# Editing a minibinder against a bacterial HEAT repeat protein

The target was a bacterial HEAT repeat protein.

Target sequence: MKTLRAILTILIIACLTGPSAYAKRASDVKYADVERILKHKPYATPADLAKAGSDIDSVLVDMATAIKLNPELRLRAVRALAGYPGARAKSVLTVFATTLEDSIELRAEAMLSLATAFGSVVVSDLEPFLSDKDPKLRIATANALSKAGGPKAKQLLEHALPHEEVLEVRMAIDKALSGIQE

Starting binder: SDDENMSPEEKELKSKFDDAVEVLDAQLIESQDTKIANEKKMAKPGVGKKEYKEAEAEYKEAEKINKALKKIFEENFKSYLKKLKALRKKNAQ

Predicted complex (target, then binder):
Amino acid sequence: MKTLRAILTILIIACLTGPSAYAKRASDVKYADVERILKHKPYATPADLAKAGSDIDSVLVDMATAIKLNPELRLRAVRALAGYPGARAKSVLTVFATTLEDSIELRAEAMLSLATAFGSVVVSDLEPFLSDKDPKLRIATANALSKAGGPKAKQLLEHALPHEEVLEVRMAIDKALSGIQE
Amino acid sequence: SDDENMSPEEKELKSKFDDAVEVLDAQLIESQDTKIANEKKMAKPGVGKKEYKEAEAEYKEAEKINKALKKIFEENFKSYLKKLKALRKKNAQ
Repeated sequence: MKTLRAILTILIIACLTGPSAYAKRASDVKYADVERILKHKPYATPADLAKAGSDIDSVLVDMATAIKLNPELRLRAVRALAGYPGARAKSVLTVFATTLEDSIELRAEAMLSLATAFGSVVVSDLEPFLSDKDPKLRIATANALSKAGGPKAKQLLEHALPHEEVLEVRMAIDKALSGIQE
Repeated sequence: SDDENMSPEEKELKSKFDDAVEVLDAQLIESQDTKIANEKKMAKPGVGKKEYKEAEAEYKEAEKINKALKKIFEENFKSYLKKLKALRKKNAQ
């Protein structure tokens, strides 16, 4: 069932998303400028990135999806997307949080950026990862829920705490609960 | 039938890929619904210039979202196939 639905969705995407022609030289300069800023500023803000031009979130998405790009730059691009709270960032960060990427760090950063940009409205998107088999991802989820805030995030963390058997994850949940804003 | 011959590692890899695709699928459905709704607004008789421009901007944003999600899917599918091939080679040894 899931596999058939996925195949149908892929076919629909392929039919509905056509090629587009854009000025490649201007795009190459903007990409290089964003890359330079991210190389020098691990926590680049929208003000920092505005120096490279407009539509910066498109460049950040391109960098985040470039699997051959330096992993630290990919992570910084995902982090920087937190400054661009729009529908595109929300969709892309939601998918990166669930991606097959081997990098738990990239997934954790996507969760944190999602929580930072959108707050409590994304708590339901984070909820499944509190029960992920990887304790590092459960830690990342606790941290993201604390950042997202709200009564639901607190409720989820309180429910998870007594069932969590890994000490480091329990400590992260405790810290998240003490830092969470309702 | 393929599931009977899959190792635990292959089953886990497939399960993670299926979960990622489910989230991507939901995001694409939401974006496509936004695109259709704004296409209808742009096509309404008597639509004002301001309303038309706002709907056009949302339509174009939905197109950009779809393009980004397609790219993410393509990269994840390539990664999945590469990892699956590697697991099958390892398991055959």

All structures and binding outcomes described here came from a prediction model, and none was measured.

## Contacts along the second helix

Round 1 changed K to E at position 71, in the binder's second helix, and predicted affinity fell. K71 had lain against target T65 and hydrogen-bonded to it. The variant could not be placed reliably, but shorter, acidic glutamate may have been unable to replace that bond. The starting binder remained the working design.

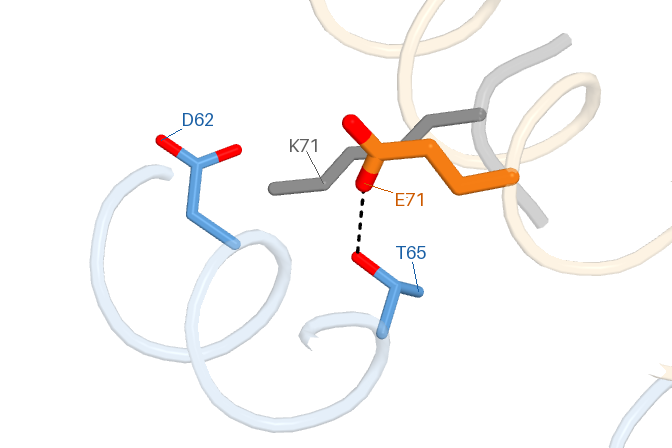
K to E at position 71 beside target D62 and T65, with the old side chain gray, the new one orange and target residues blue. Dashes in these pictures mark polar contacts in a single prediction; the text counts only contacts that most of the models share.

Round 2 combined Y to L at position 80 with K to N at position 83, for a large predicted loss. Binder Y80 had rested on target L100, while K83 had bonded to that residue's backbone and formed a salt bridge with target D102. No dependable complex emerged. Both replacements were shorter and may have fallen out of reach; neither was kept.

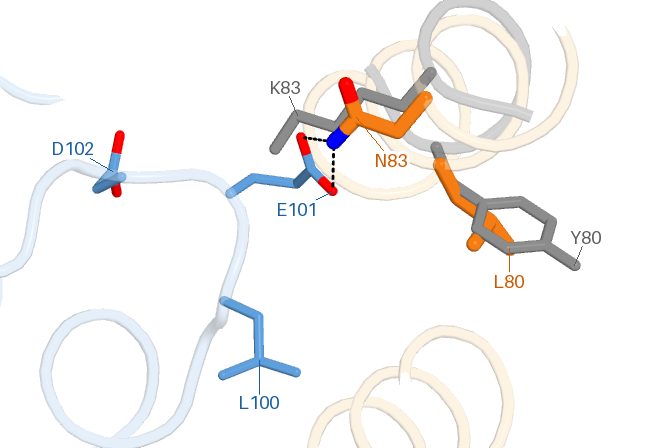
Y to L at position 80 and K to N at position 83, with target L100, E101 and D102.

Round 3 made K to A at position 67 and K to L at position 70, and predicted binding became much stronger. Binder K67 had only grazed target Y22, and K70 had no lasting partner. Now A67 fitted against target A21 and Y22, and L70 against target I10 and A14. Nonpolar side chains probably suited this hydrophobic surface better than charged ones, though their separate contributions were unknown. Both entered the working design.

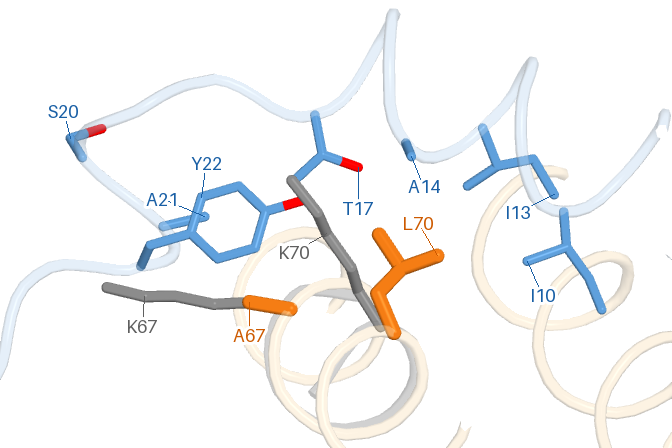
K to A at position 67 and K to L at position 70, among target I10, A14, A21 and Y22.

## Around target I10, V95 and L100

In round 4, L to Y at position 24 and E to D at position 61 sharply lowered predicted affinity. Binder L24, in the first helix, had touched target I10, V95 and L100; tyrosine reached only V95. Binder D61 kept the salt bridge to target R88 but no longer packed against it. A bulky ring, a shortened acid or both may have loosened the fit, and the pair was dropped.

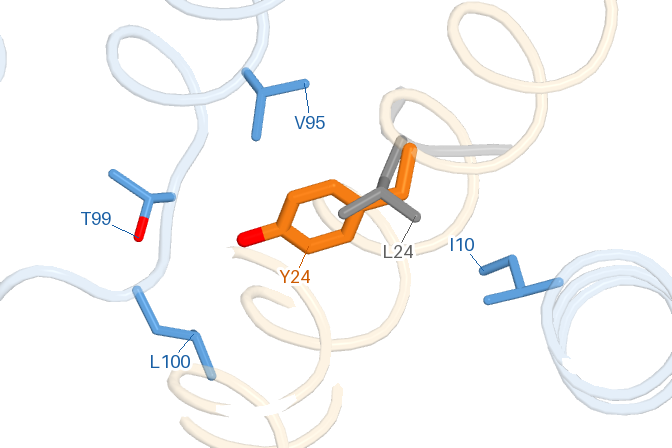
L to Y at position 24, with target I10, V95, T99 and L100.

A large predicted loss followed round 5's edits: K to Y at position 16, D to Q at position 25 and I to W at position 72. Binder K16 had contacted target T99, D25 had met target A6 and T9, and I72 had nestled among target T65, V95 and F96. Tryptophan may have been too large there, but with no reliable placement the cause stayed open. All three were discarded.

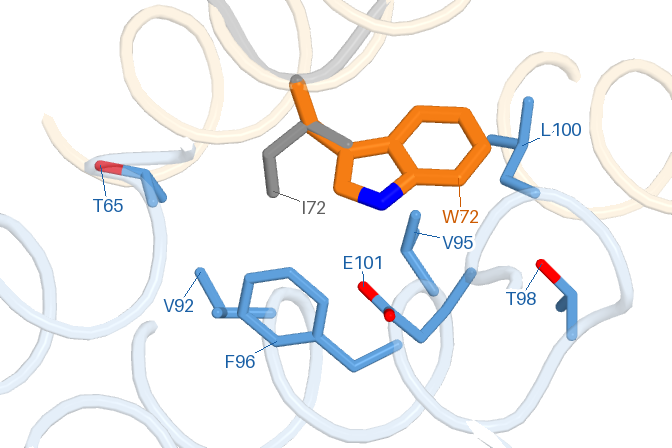
I to W at position 72, overlaid on the earlier design's pose near target T65, V95 and F96.

Round 6 tried F to T at position 17 and left predicted affinity about the same. Threonine touched target L100 as phenylalanine had, suggesting that this contact did not need an aromatic ring. The working design retained F17.

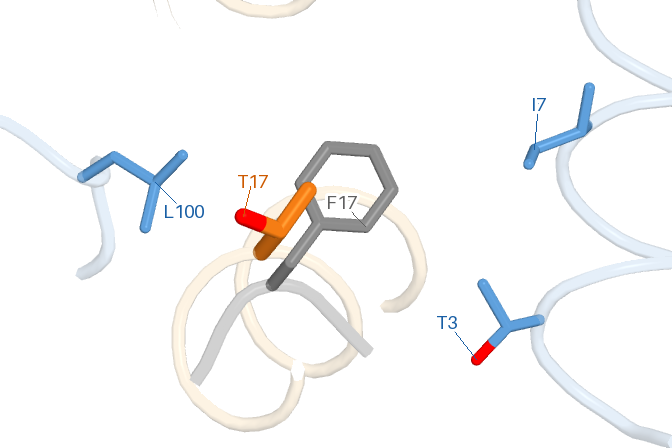
F to T at position 17, with target T3, I7 and L100.

Round 7 paired K to I at position 64 with L to F at position 69 and was predicted to impair binding severely. Binder I64 touched target R25 in place of R88, relieving a close approach of positive charges. F69 kept leucine's contacts with target S91 and V95 and added V92, but binder L24 lost target I10. The larger ring may have disturbed neighboring packing. Neither edit was adopted.

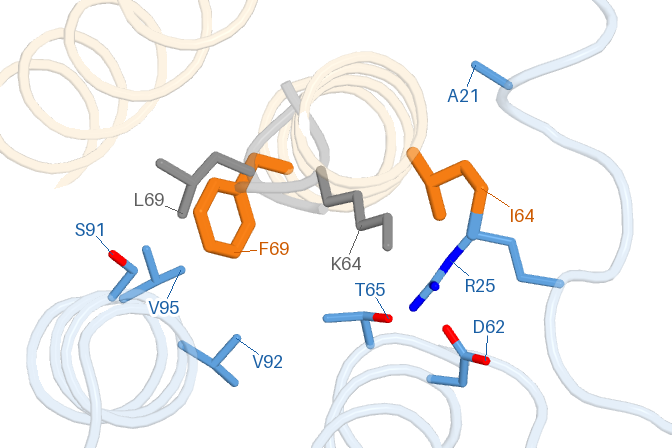
K to I at position 64 and L to F at position 69, with target R25, S91, V92 and V95.

Round 8 introduced F to H at position 17, L to I at position 70 and K to N at position 83. Predicted affinity decreased steeply. Binder H17 had no stable hold on target L100, N83 lost the salt bridge to target D102, and I70 exchanged target I10 for I13 while keeping A14. Any of these changes could have contributed, and none was retained.

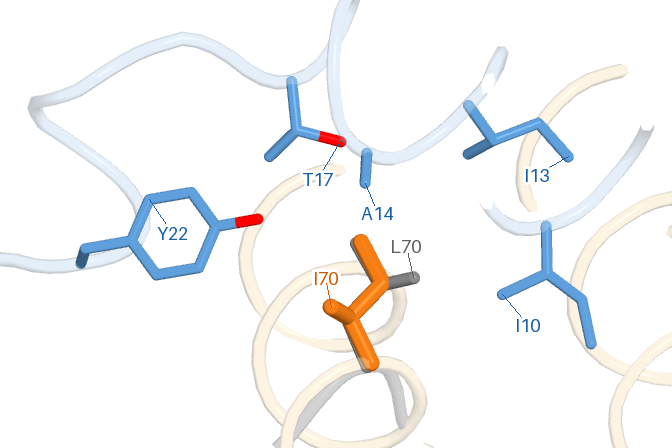
L to I at position 70, with target I10, I13 and A14.

## Around target R88, K133 and the N-terminal region

With E to Q at position 12, E to W at position 61 and A to R at position 67, round 9 gave much weaker predicted binding. The binder's salt bridges from position 12 to target K133 and from position 61 to target R88 disappeared. Binder R67 left target A21 and Y22 to bond with the backbone of target G18 and P19. These bonds and tryptophan's broader contacts apparently did not compensate, and the set was rejected.

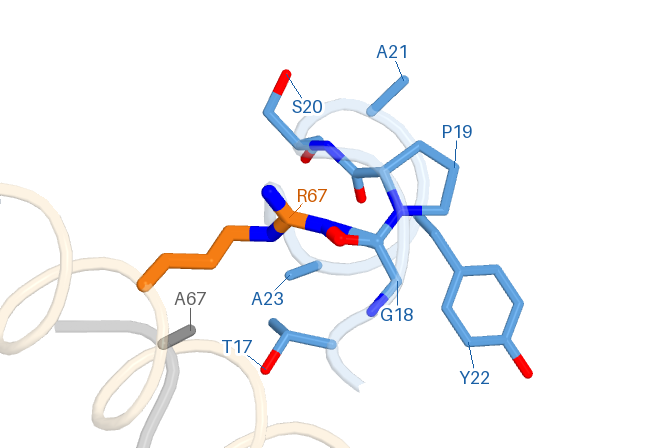
A to R at position 67, beside the target stretch from T17 to A23.

Round 10 changed D to Q at position 18, I to D at position 29 and E to Q at position 61, and the predicted loss was large. Binder Q18 still touched target T3 but without aspartate's hydrogen bond. D29 scarcely reached target T9, where isoleucine had packed, and neutral Q61 gave up the salt bridge to target R88. The cost could not be divided among the edits, and the working design stood.

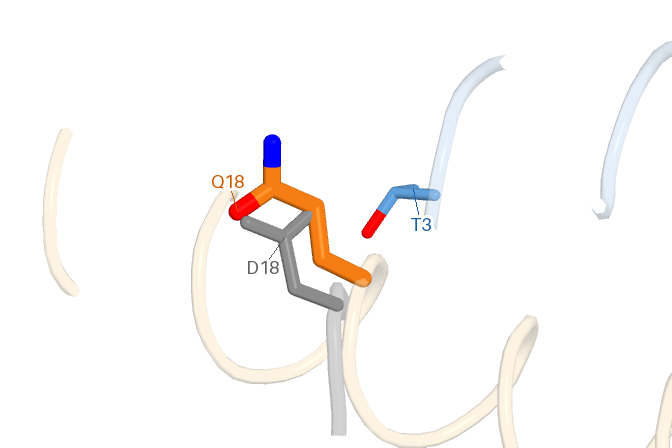
D to Q at position 18, beside target T3.

## The helix bearing target S91 and V95

Predicted affinity fell sharply in round 11, after L to H at position 69 and I to L at position 72. Binder L69 and I72 had both rested on target V95, with I72 also reaching target F96. The variant had no trustworthy modelled position. Polar histidine or altered branching may have upset this nonpolar patch, and both edits were set aside.

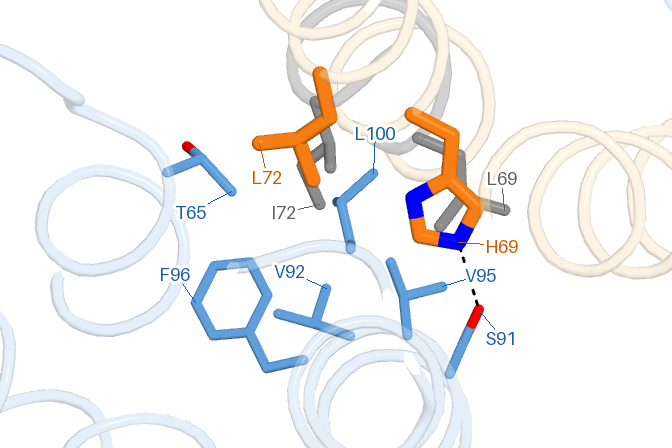
L to H at position 69 and I to L at position 72, with target T65, S91, V95 and F96.

Round 12 tested L to F at position 69 alone, and predicted binding was far weaker. As in round 7, the ring added target V92 while binder L24 lost target I10; binder Q27 also left target T94. This edit was therefore sufficient for a large predicted loss, plausibly because its bulk shifted the first helix. L69 stayed.

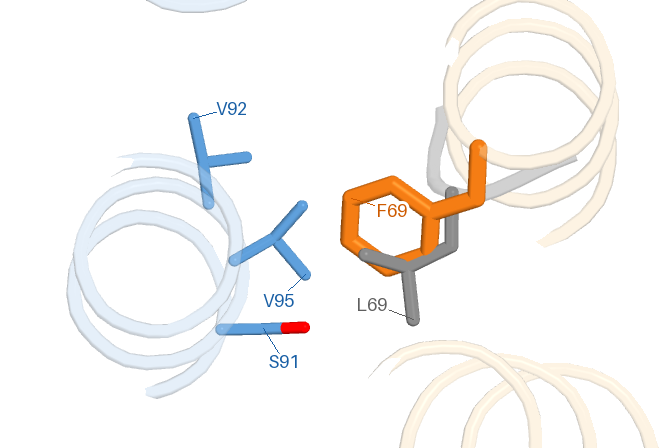
L to F at position 69, with target S91, V92 and V95.

Round 13 brought Q to M at position 27, N to D at position 66 and L to M at position 69, with a steep predicted loss. Binder M27 gave up glutamine's hydrogen bond to target S91, and D66 loosened the contact with target I13. M69 reached target V92, as phenylalanine had, and binder L24 again lost target I10. A similar displacement was possible, though no edit was isolated. None carried forward.

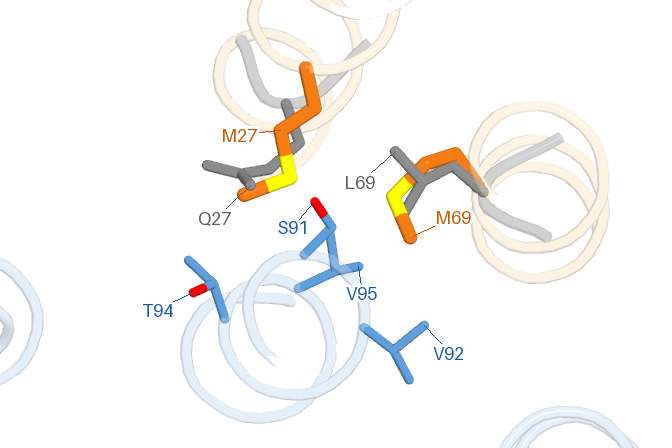
Q to M at position 27 and L to M at position 69, with target S91, V92, T94 and V95.

## The first helix and its neighbors

In round 14, V to E at position 21 decreased predicted affinity. Valine had only brushed target T3, A6, I7 and I10, and glutamate found no steady partner. The binder shifted, separating its D18 from target T3 and its L24 from target I10. A charge was probably unwelcome beside this largely nonpolar surface, so V21 remained.

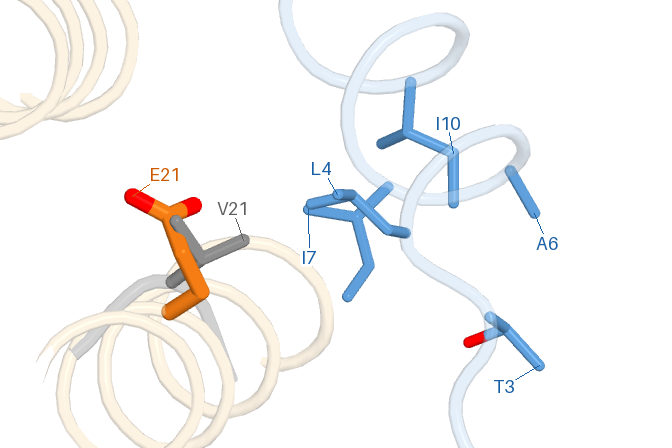
V to E at position 21, with target T3, A6, I7 and I10.

Round 15 changed L to M at position 28, and predicted affinity rose. Both side chains lay against target I10 and I13, so direct contacts did not explain the result. Flexible methionine may have let its neighbors settle: binder D25 gained target I10, and binder L70 gained target Y22. M28 joined the working design.

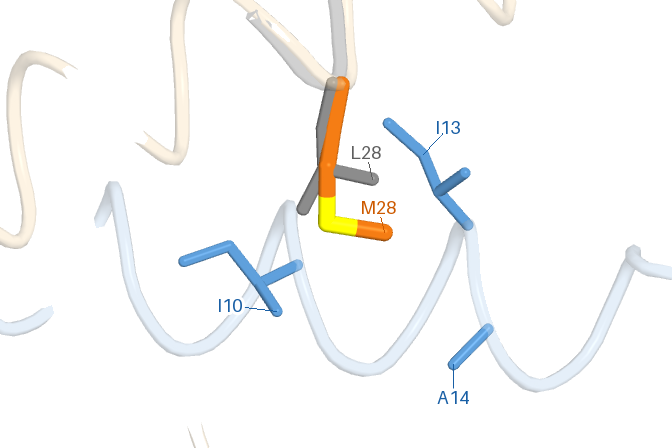
L to M at position 28, with target I10, I13 and A14.

Round 16 combined D to R at position 19, A to F at position 20 and Q to E at position 27, for a predicted gain. Binder R19 reached target P128, where aspartate had no steady contact. A20 had touched only target T98, whereas F20 also covered target V95, T99 and L100. Binder E27 preserved the hydrogen bond to target S91 but sat near the like-charged target D125. The ring's added burial was a plausible contributor, though it was not tested separately. All three were carried forward.

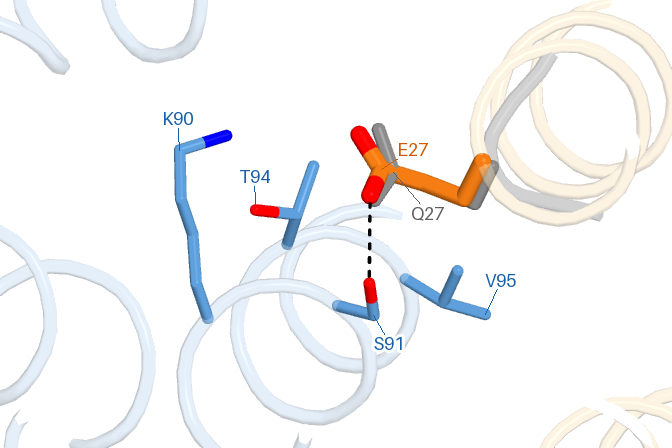
Q to E at position 27, with target K90, S91, T94 and V95.

Round 17 made D to E at position 25, A to L at position 68 and L to I at position 69, and predicted affinity fell heavily. Binder E25 added a hydrogen bond to target T9, and L68 filled in against target V61, R88 and V92. However, binder I69 lost leucine's hold on target S91 and V95, and binder E12 lost its salt bridge to target K133. Crowding at 68 or altered branching at 69 may have been responsible. The edits were dropped.

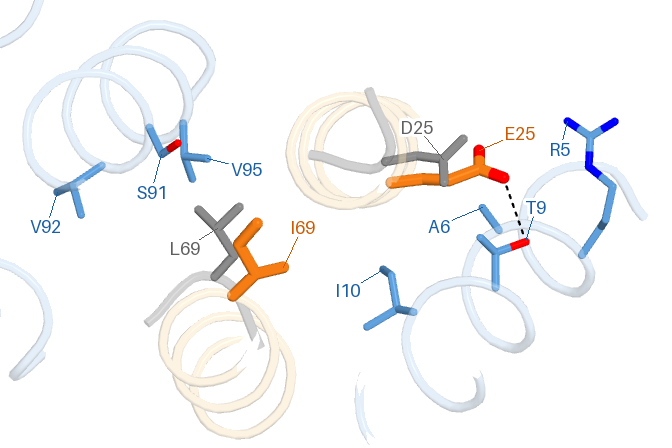
D to E at position 25 and L to I at position 69, with target A6, T9, I10, S91 and V95.

## What the target wants from a binder

The best design overall held the edits from rounds 3, 15 and 16. Its interface was modelled with confidence, and its predicted binding was much stronger than the starting binder's.

Final binder: SDDENMSPEEKELKSKFDRFVEVLDAEMIESQDTKIANEKKMAKPGVGKKEYKEAEAEYKEAEKINAALLKIFEENFKSYLKKLKALRKKNAQ

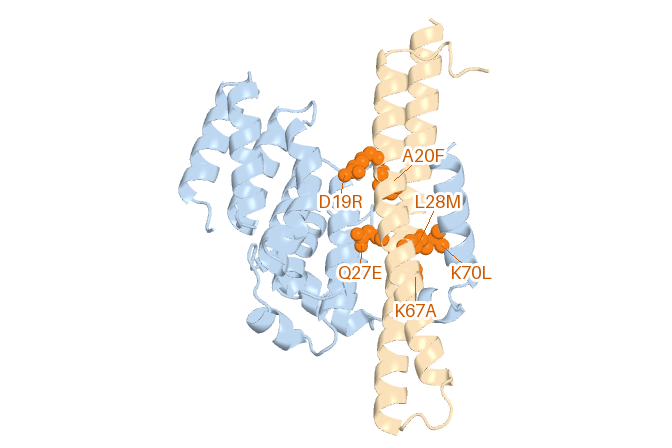
The final complex, with the target pale blue, the binder pale orange and side chains that differ from the start as orange spheres.

The predictions favored nonpolar cover on two target surfaces. Around target I7, I10, I13, A14, A21 and Y22, this came from binder V21, L24, M28, L70 and the small A67. Around target V95, F96 and L100, it came from binder F20, L24, L69, I72 and Y80. Leucine appeared especially important at position 69: every variant replacing it showed a large predicted loss, although only phenylalanine was tested alone.

The favored designs also kept polar partners at the edges: binder K71 for target T65, an acid at position 12 for target K133, glutamate at 61 for target R88, a hydrogen-bonding side chain at 27 for target S91, and K83 for the backbone of target L100. Of these, only position 71 was edited alone.

The predictions argued against glutamate at binder positions 21 and 71, an aromatic ring at 69 and, less directly, long charged side chains at 67 and 70. Added contacts were a poor guide when existing ones gave way, and loss of the contact between binder L24 and target I10 repeatedly accompanied weaker predicted binding.